Researcher: The target is an SRPBCC family protein from Nocardia terpenica. Our 76-residue minibinder sits against one of its helices and the neighbouring strand.

Target: MTDYRSRVPLPPHRRDDLVRQVCRVLIATAPAAWQEIHAWFTTTVGLSTSRLEFVLPGGSRTVPDGIPPAAETRLDDLRNGMYRDRIGTWYSARIVIVAPGQFSIDYDYDSEPVFDPPLDASGLALDFEYFPRAREHTPEWLRRTLSHAGQAL

Starting binder: MSEEARRAFREAREAVERGDAEAFRRIMKERLGYYKVYRDDRDRGRAPGIVIPDDATDEELLELADIAEELIRRRQ

Here is the predicted structure of the unmutated complex.
């Protein structure tokens, strides 16, 4: 039995190392002469959905079958390590890398995540048990989802 | 920007000029901290940074140093 309430967040330099490792995996996957890398990752404990695009010279794009497992594993570790008591953690992250290596990562804590295949209310309720939030940090769509799953806030 | 950071960027660029990419990578990692990467700002979620590809050319290393220096300035 894991006691998630006693977790200590990763310090900033460890989070930064994970993000750089993800970026390195994405670059290693990219075709030669890539100009931009776009990655979307949406996840809970039970299900994840991802998208990966490469932009090449002249604006052409390639779209592989999502993010490599090595990057997904590190993003899962990042999500877990960013959990903070009462606040929770993010559901979605977007990474953009511009050659030769300038990047940004955006974390989305509050927009309703979209999965393919769709995740039902019980899956979100399970994730909430792993990464709970205080009421003031729980958006309305999540409160409704938890009510349908029979969860008390 | 701190005087220590200014010295580190100068030394990193000098390392590229003498062909010492390993010194460049070490300075960027150990003295400049890699922390250009993050921001724990849950409402906006955005954290800019740089990553140095293993096969970066000298021109790309210098470009990354310029980008990293600008990112640090913007946080000031």
């Amino acid at each position: 039995m894991t006691d998630y309430r006693s977790r200590v967040p990763l310090p900033p330099h460890r989070r930064d190392d994970l993000v750089r490792q993800v970026c390195r995996v994405l670059i290693a996957t990219a075709p030669a002469a890539w100009q931009e890398i776009h990655a979307w990752f949406t996840t809970t404990v039970g299900l994840s959905t991802s998208r990966l695009e490469f932009v090449l010279p002249g604006g052409s794009r390639t779209v592989p079958d999502g993010i490599p497992p090595a990057a997904e594993t590190r993003l899962d570790d990042l999500r877990n390590g960013m959990y903070r008591d009462r606040i929770g953690t993010w559901y979605s992250a977007r990474i953009v890398i511009v050659a030769p290596g300038q990047f940004s990562i955006d974390y989305d804590y509050d927009s309703e995540p979209v999965f393919d295949p769709p995740l039902d209310a019980s899956g979100l309720a399970l994730d909430f048990e792993y990464f709970p939030r205080a009421r003031e940090h729980t958006p309305e769509w999540l409160r409704r989802t938890l009510s349908h799953a029979g969860q008390a806030l | 920007m701190s005087e220590e950071a200014r010295r580190a960027f100068r030394e990193a660029r000098e390392a590229v000029e003498r062909g010492d990419a390993e010194a460049f990578r070490r300075i960027m990692k150990e003295r400049l901290g890699y922390y250009k990467v993050y921001r724990d700002d849950r409402d906006r979620g955005r954290a800019p940074g740089i990553v140095i590809p293993d096969d970066a050319t000298d021109e790309e290393l210098l470009e990354l140093a310029d980008i990293a220096e600008e990112l640090i300035r913007r946080r000031q």

Modeller: Every structure and binding outcome here is computed, and none is measured. Swaps are always in the binder, and each mutant is built on the baseline, the best design so far.

Researcher: Take Y38N, R42W and G45K. Tyr38 grazes the target's Asp16, Gly45 skims its strand, and Arg42 has no steady partner. Better, worse or equivalent?

Modeller: Predicted to be far worse. The binder has no reliable placement, so contacts cannot explain the loss.

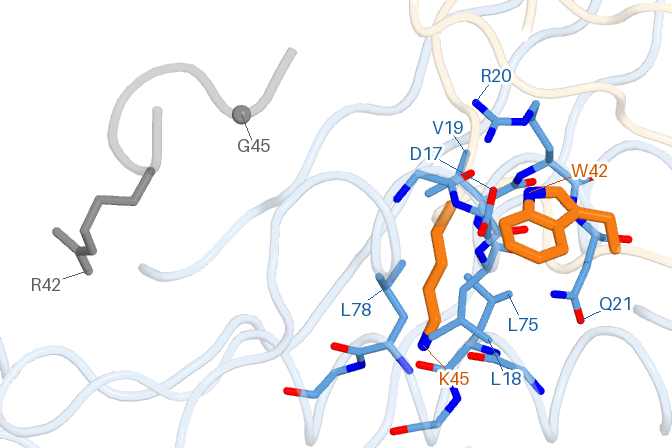
G45K and R42W are laid onto the earlier pose near target residues including Asp16 and Arg20, with old side chains gray, new ones orange and the target blue. Only one of the repeated predictions is pictured each time, with dashes for its possible hydrogen bonds; only those that persist from model to model count as bonds in the text.

Researcher: Are R42E and P48E an improvement or a regression? Arg42 is free, and Pro48, in the binder's strand, brushes the target's Phe103 and Ser104.

Modeller: A large predicted improvement, and our new baseline. Glu48 rests against Ser104, while Glu42 finds no steady partner. Removing proline may favor a regular strand, and the added negative charge may suit the target's arginines, but neither swap is isolated.

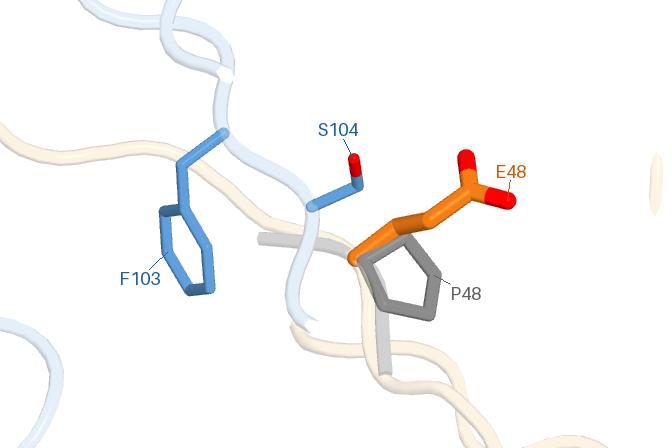
P48E is shown beside target Phe103 and Ser104.

Researcher: Are Y34V, Y35R and K36L an upgrade? In this loop, Tyr34 leans on the target's Arg20 and Tyr35 is free. Lys36 touches target Phe103 and forms a salt bridge with Asp16.

Modeller: Yes, a predicted upgrade, and all three join the baseline. Val34 meets the target's His13. Arg35 reaches Pro12 and pairs with Asp16, despite the like charge of nearby Arg15. Leu36 nestles against Asp16, Val19 and Phe103, its backbone hydrogen-bonding to Asp16. The loop plausibly keeps a charge pair while gaining hydrophobic packing.

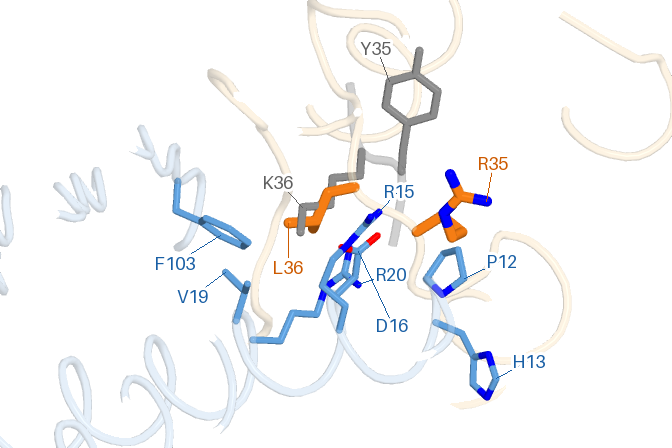
K36L and Y35R are shown with target Pro12, Arg15, Asp16, Val19 and Phe103.

Researcher: Could R35D, E60Q and I67L weaken binding? Arg35 pairs with target Asp16, while Glu60 and Ile67, in the binder's third helix, touch target Pro100 and Gln102.

Modeller: Yes, they are expected to. Both helix contacts persist, but Asp35 has no partner. Losing the salt bridge is the likeliest cause.

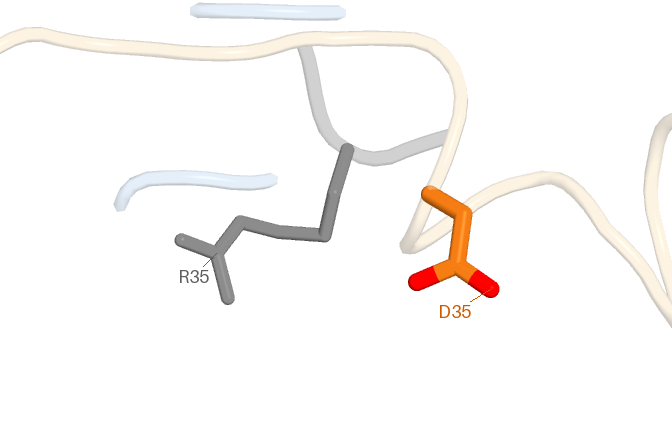
R35D is shown with the old binder laid onto the new pose and no target residue close enough to draw.

Researcher: Evaluate Y38L and E48S. Tyr38 now packs against and hydrogen-bonds to the target's Arg15 and Asp16. Glu48 only grazes the target strand in this baseline.

Modeller: A worse binder, by prediction. Ser48 touches target Ser104, but Leu38 disengages and the neighbouring loop loses contacts. Leucine cannot supply tyrosine's polar hydroxyl, which may matter here.

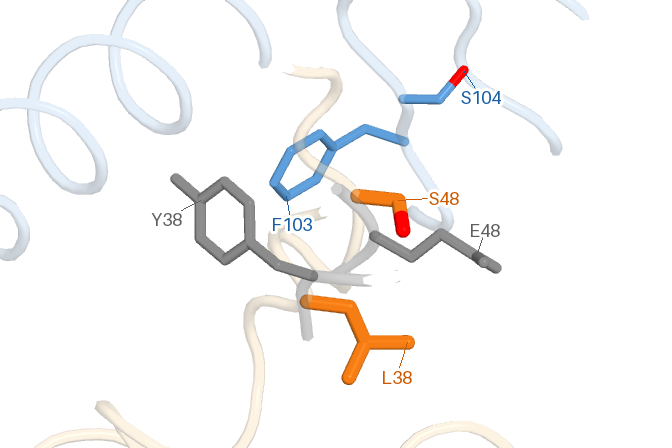
Y38L and E48S are shown with target Phe103 and Ser104, the old binder laid onto the new pose.

Researcher: Improvement or regression for L36Y, D43N and V51S? Leu36 covers target Val19 and Phe103, Asp43 pairs with Arg15, and Val51 sits among Cys23, Arg24, Ile27, Gly101 and Phe103.

Modeller: A predicted regression. Tyr36 merely brushes the target's Arg20, and Asn43 loses the salt bridge. Ser51 hydrogen-bonds to Arg20's backbone but gives up Ile27 and Phe103. Any of these losses could contribute.

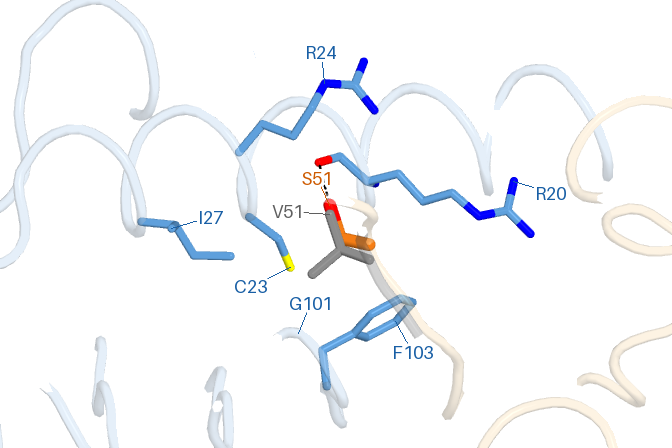
V51S is shown among target Arg20, Cys23, Ile27 and Phe103.

Researcher: Would E42L, R44M and R46G be an upgrade? Glu42 grazes the target's Arg84, Arg44 lies on Ile87 and Tyr109, and Arg46 pairs with Asp106.

Modeller: No, a predicted downgrade. Leu42 and Met44 keep similar contacts, but Gly46 loses the salt bridge, and the backbone bond from binder Gly45 to target Tyr107 disappears. Flexible glycine may loosen the strand pairing.

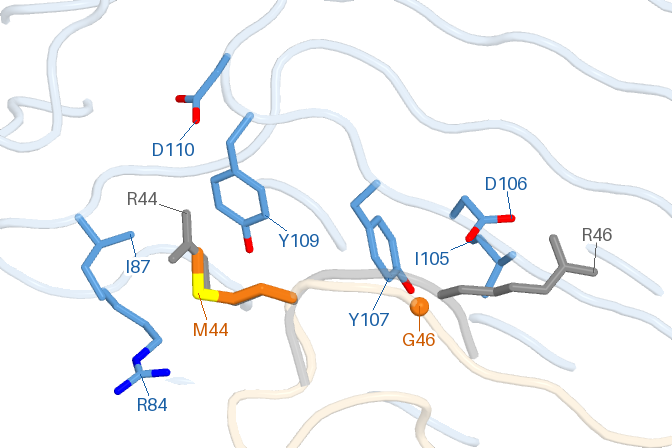
R44M and R46G are shown near target Ile87, Asp106 and Tyr109.

Researcher: Could G45M and E63V weaken the interaction? Gly45 makes that backbone bond, and Glu63 touches target Pro100.

Modeller: Unlikely; predicted binding stays similar, so the baseline stands. Met45 keeps the bond and reaches target Tyr109, and Val63 still meets Pro100. Binder Arg44 slips off Ile87, so gains and losses may cancel.

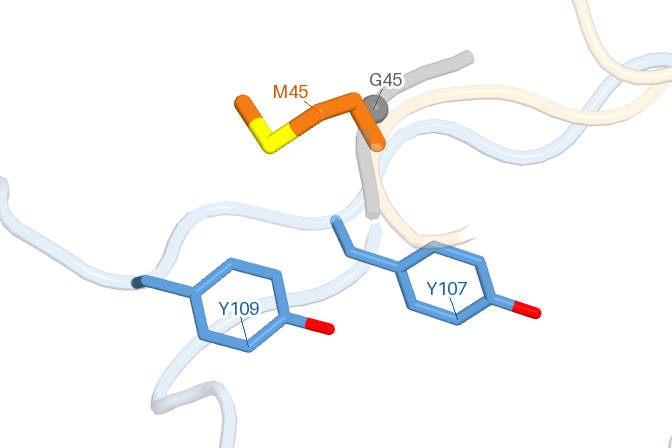
G45M is shown beside target Tyr107 and Tyr109.

Researcher: How do A47H and E63V compare? Ala47 pairs its backbone with target Ile105, and Glu63 again starts on Pro100.

Modeller: Worse, in the prediction. Val63 stays on Pro100 and His47 adds contacts with the target's Met82 and Tyr107, yet binder residues 34 to 36 lose some of theirs. Since Val63 was tolerated alongside Met45, I suspect histidine's bulk displaces that loop.

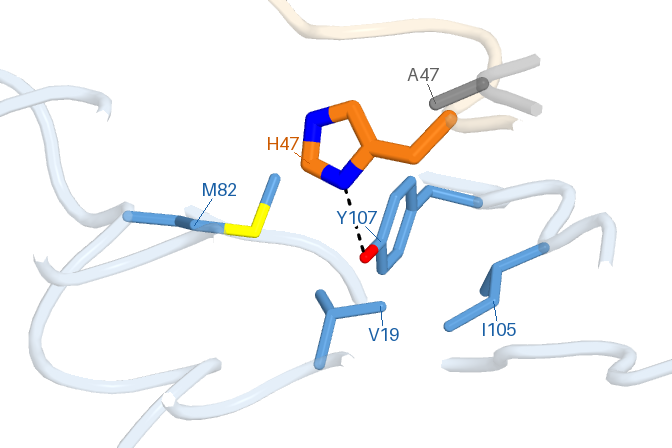
A47H is shown among target Val19, Met82, Ile105 and Tyr107.

Researcher: Do E48F and V51F improve or regress? Glu48 skims the target strand, and Val51 fills the hollow between that strand and the helix.

Modeller: A large predicted regression. Phe48 touches target Ser104. Phe51 keeps its backbone bond to Gly101 but loses Phe103 and leans on the helix. The ring is probably too big for the hollow, though Phe48 may share responsibility.

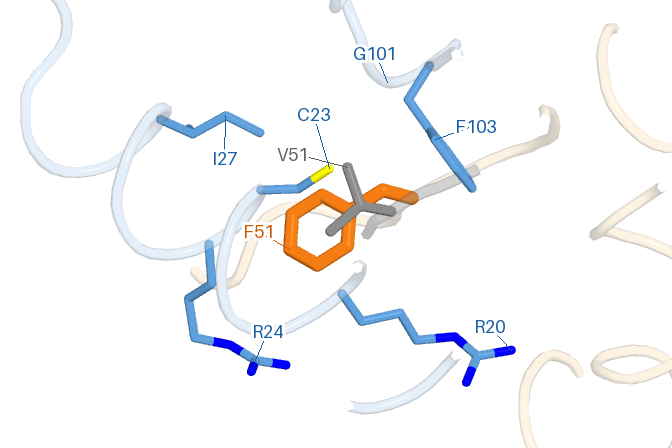
V51F is shown with target Cys23, Arg24, Ile27, Gly101 and Phe103.

Researcher: Are Y38N, I50V and L64V an upgrade? Tyr38 holds target Arg15 and Asp16, Ile50's backbone bonds to Arg20, and Leu64 covers Pro100 and Gly101.

Modeller: No, the model gives a downgrade. Asn38 disengages, Val50 loses the bond, and Val64 keeps only Pro100. Like leucine, asparagine may lack the reach needed at 38.

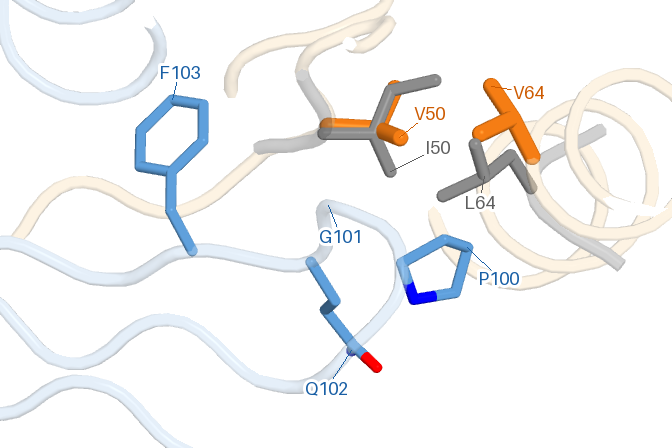
I50V and L64V are shown near target Pro100, Gly101, Gln102 and Phe103.

Researcher: Might R46W and L64S weaken things? Arg46 pairs with target Asp106, and Leu64 caps the target turn at Pro100.

Modeller: Yes, predicted binding falls sharply. Trp46 lies on the target's Ser104 and Asp106 without a salt bridge, and Ser64 hardly reaches Pro100. Lost charge pairing and lost hydrophobic cover could both matter.

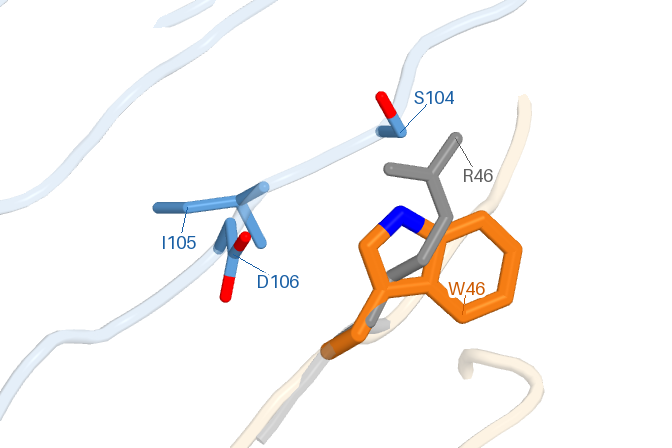
R46W is shown beside target Ser104, Ile105 and Asp106.

Researcher: Evaluate L36I, L64V and I67T. Leu36 sits on target Asp16, Val19 and Phe103, Leu64 on Pro100 and Gly101, and Ile67 on Gln102.

Modeller: Predicted to be far worse. Ile36 keeps its packing but loses the backbone bond to Asp16, Val64 loses Gly101, and Thr67 stays on Gln102. These modest changes hardly explain the drop, though valine and threonine may destabilize the binder's helix.

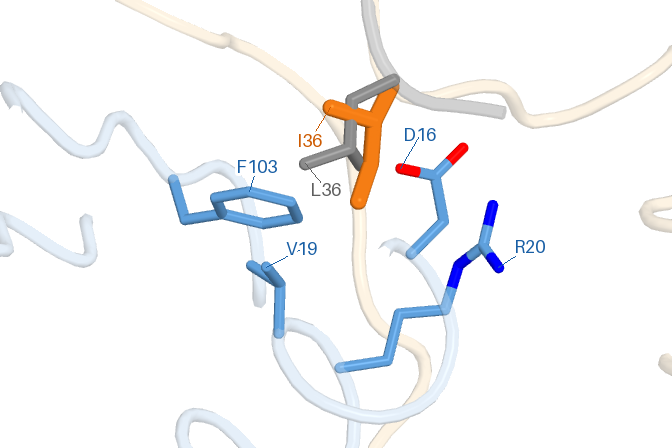
L36I is shown among target Asp16, Val19, Arg20 and Phe103.

Researcher: Improvement or regression with R44A and E60F? Arg44 spans target Ile87 and Tyr109, and Glu60 touches Pro100.

Modeller: A large regression in the model, with no dependable pose. Alanine may be too short to span that patch, but there are no contacts to confirm it.

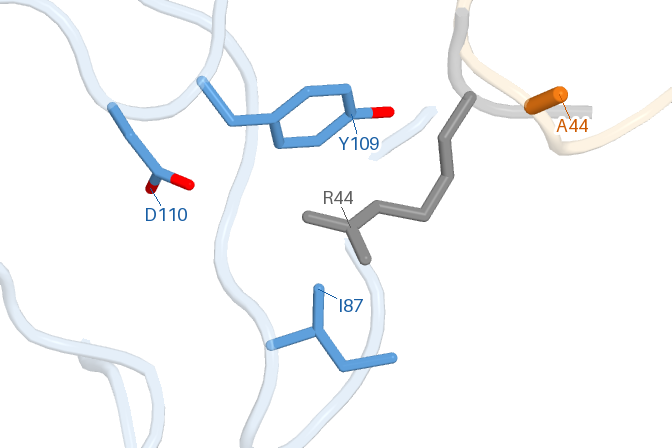
R44A is shown near target Ile87, Tyr109 and Asp110.

Researcher: Are E42Y, R44V and L64Y an upgrade? Glu42 brushes target Arg84, Arg44 lies on Ile87 and Tyr109, and Leu64 covers Pro100 and Gly101.

Modeller: No, a steep predicted downgrade. Tyr64 hydrogen-bonds to Pro100's backbone but leaves Gly101, while Tyr42 and Val44 touch nothing steadily. Methionine kept the contacts at 44, so length probably matters there.

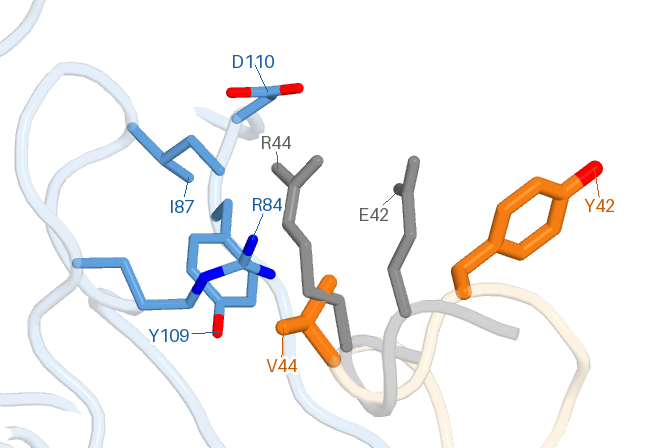
E42Y and R44V are shown near target Arg84, Ile87 and Tyr109.

Researcher: Could V34K, A47V and I67V weaken binding? Val34 touches target His13 and Arg20, Ala47 pairs with Ile105, and Ile67 meets Gln102.

Modeller: Unlikely; it is expected to stay similar, and the baseline holds. Lys34 disengages and the adjoining loop loses contacts, while Val47 adds packing on Ile105 and Val67 keeps Gln102. A new salt bridge from binder Arg39 to target Asp16 may compensate.

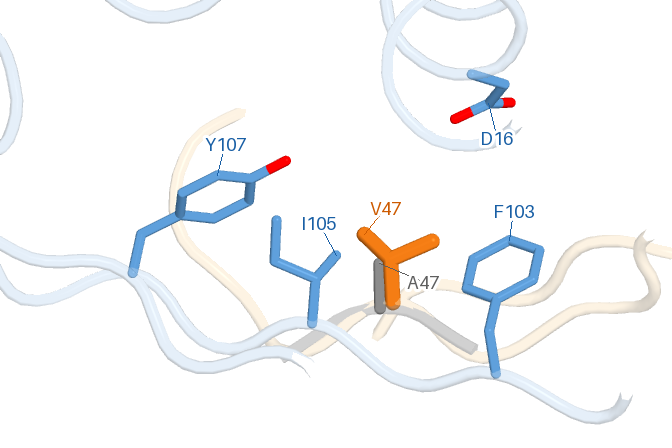
A47V is shown with target Asp16, Phe103, Ile105 and Tyr107.

Researcher: Which design comes out best overall?

Modeller: The one carrying Y34V, Y35R, K36L, R42E and P48E, predicted to bind far better than the start, with a confidently modelled interface.

Final binder: MSEEARRAFREAREAVERGDAEAFRRIMKERLGVRLVYRDDEDRGRAEGIVIPDDATDEELLELADIAEELIRRRQ

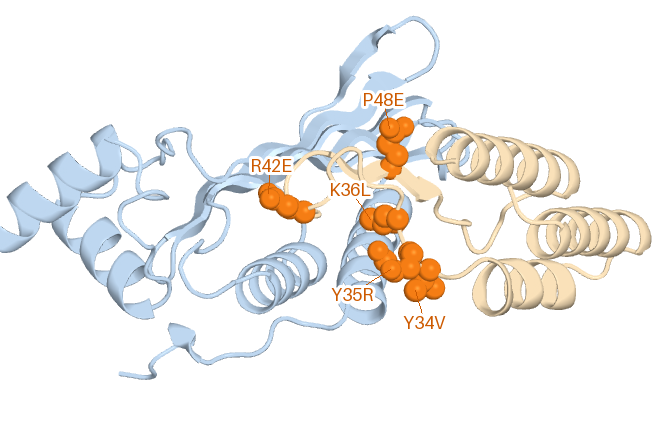
The final complex shows the target in pale blue, the binder in pale orange and the changed side chains as orange spheres.

Researcher: What does this target want from a binder?

Modeller: The predictions favor backbone pairing from binder residues 45, 47, 49 and 51 to the target's Tyr107, Ile105, Phe103 and Gly101. Around it they favor compact hydrophobic side chains: Leu36 on target Val19 and Phe103, Val51 in the hollow, and Leu64 over Pro100. Tyr38 and Asp43 meet the target's Arg15, Arg35 and Arg46 balance its Asp16 and Asp106, and a long side chain at 44 covers Ile87 and Tyr109.

Because swaps came in groups, individual roles remain inferences. Still, the predictions favor keeping Glu42 and Glu48, and avoiding proline at 48, rings at 47 and 51, short side chains at 44 and 64, and the loss of those charge pairs.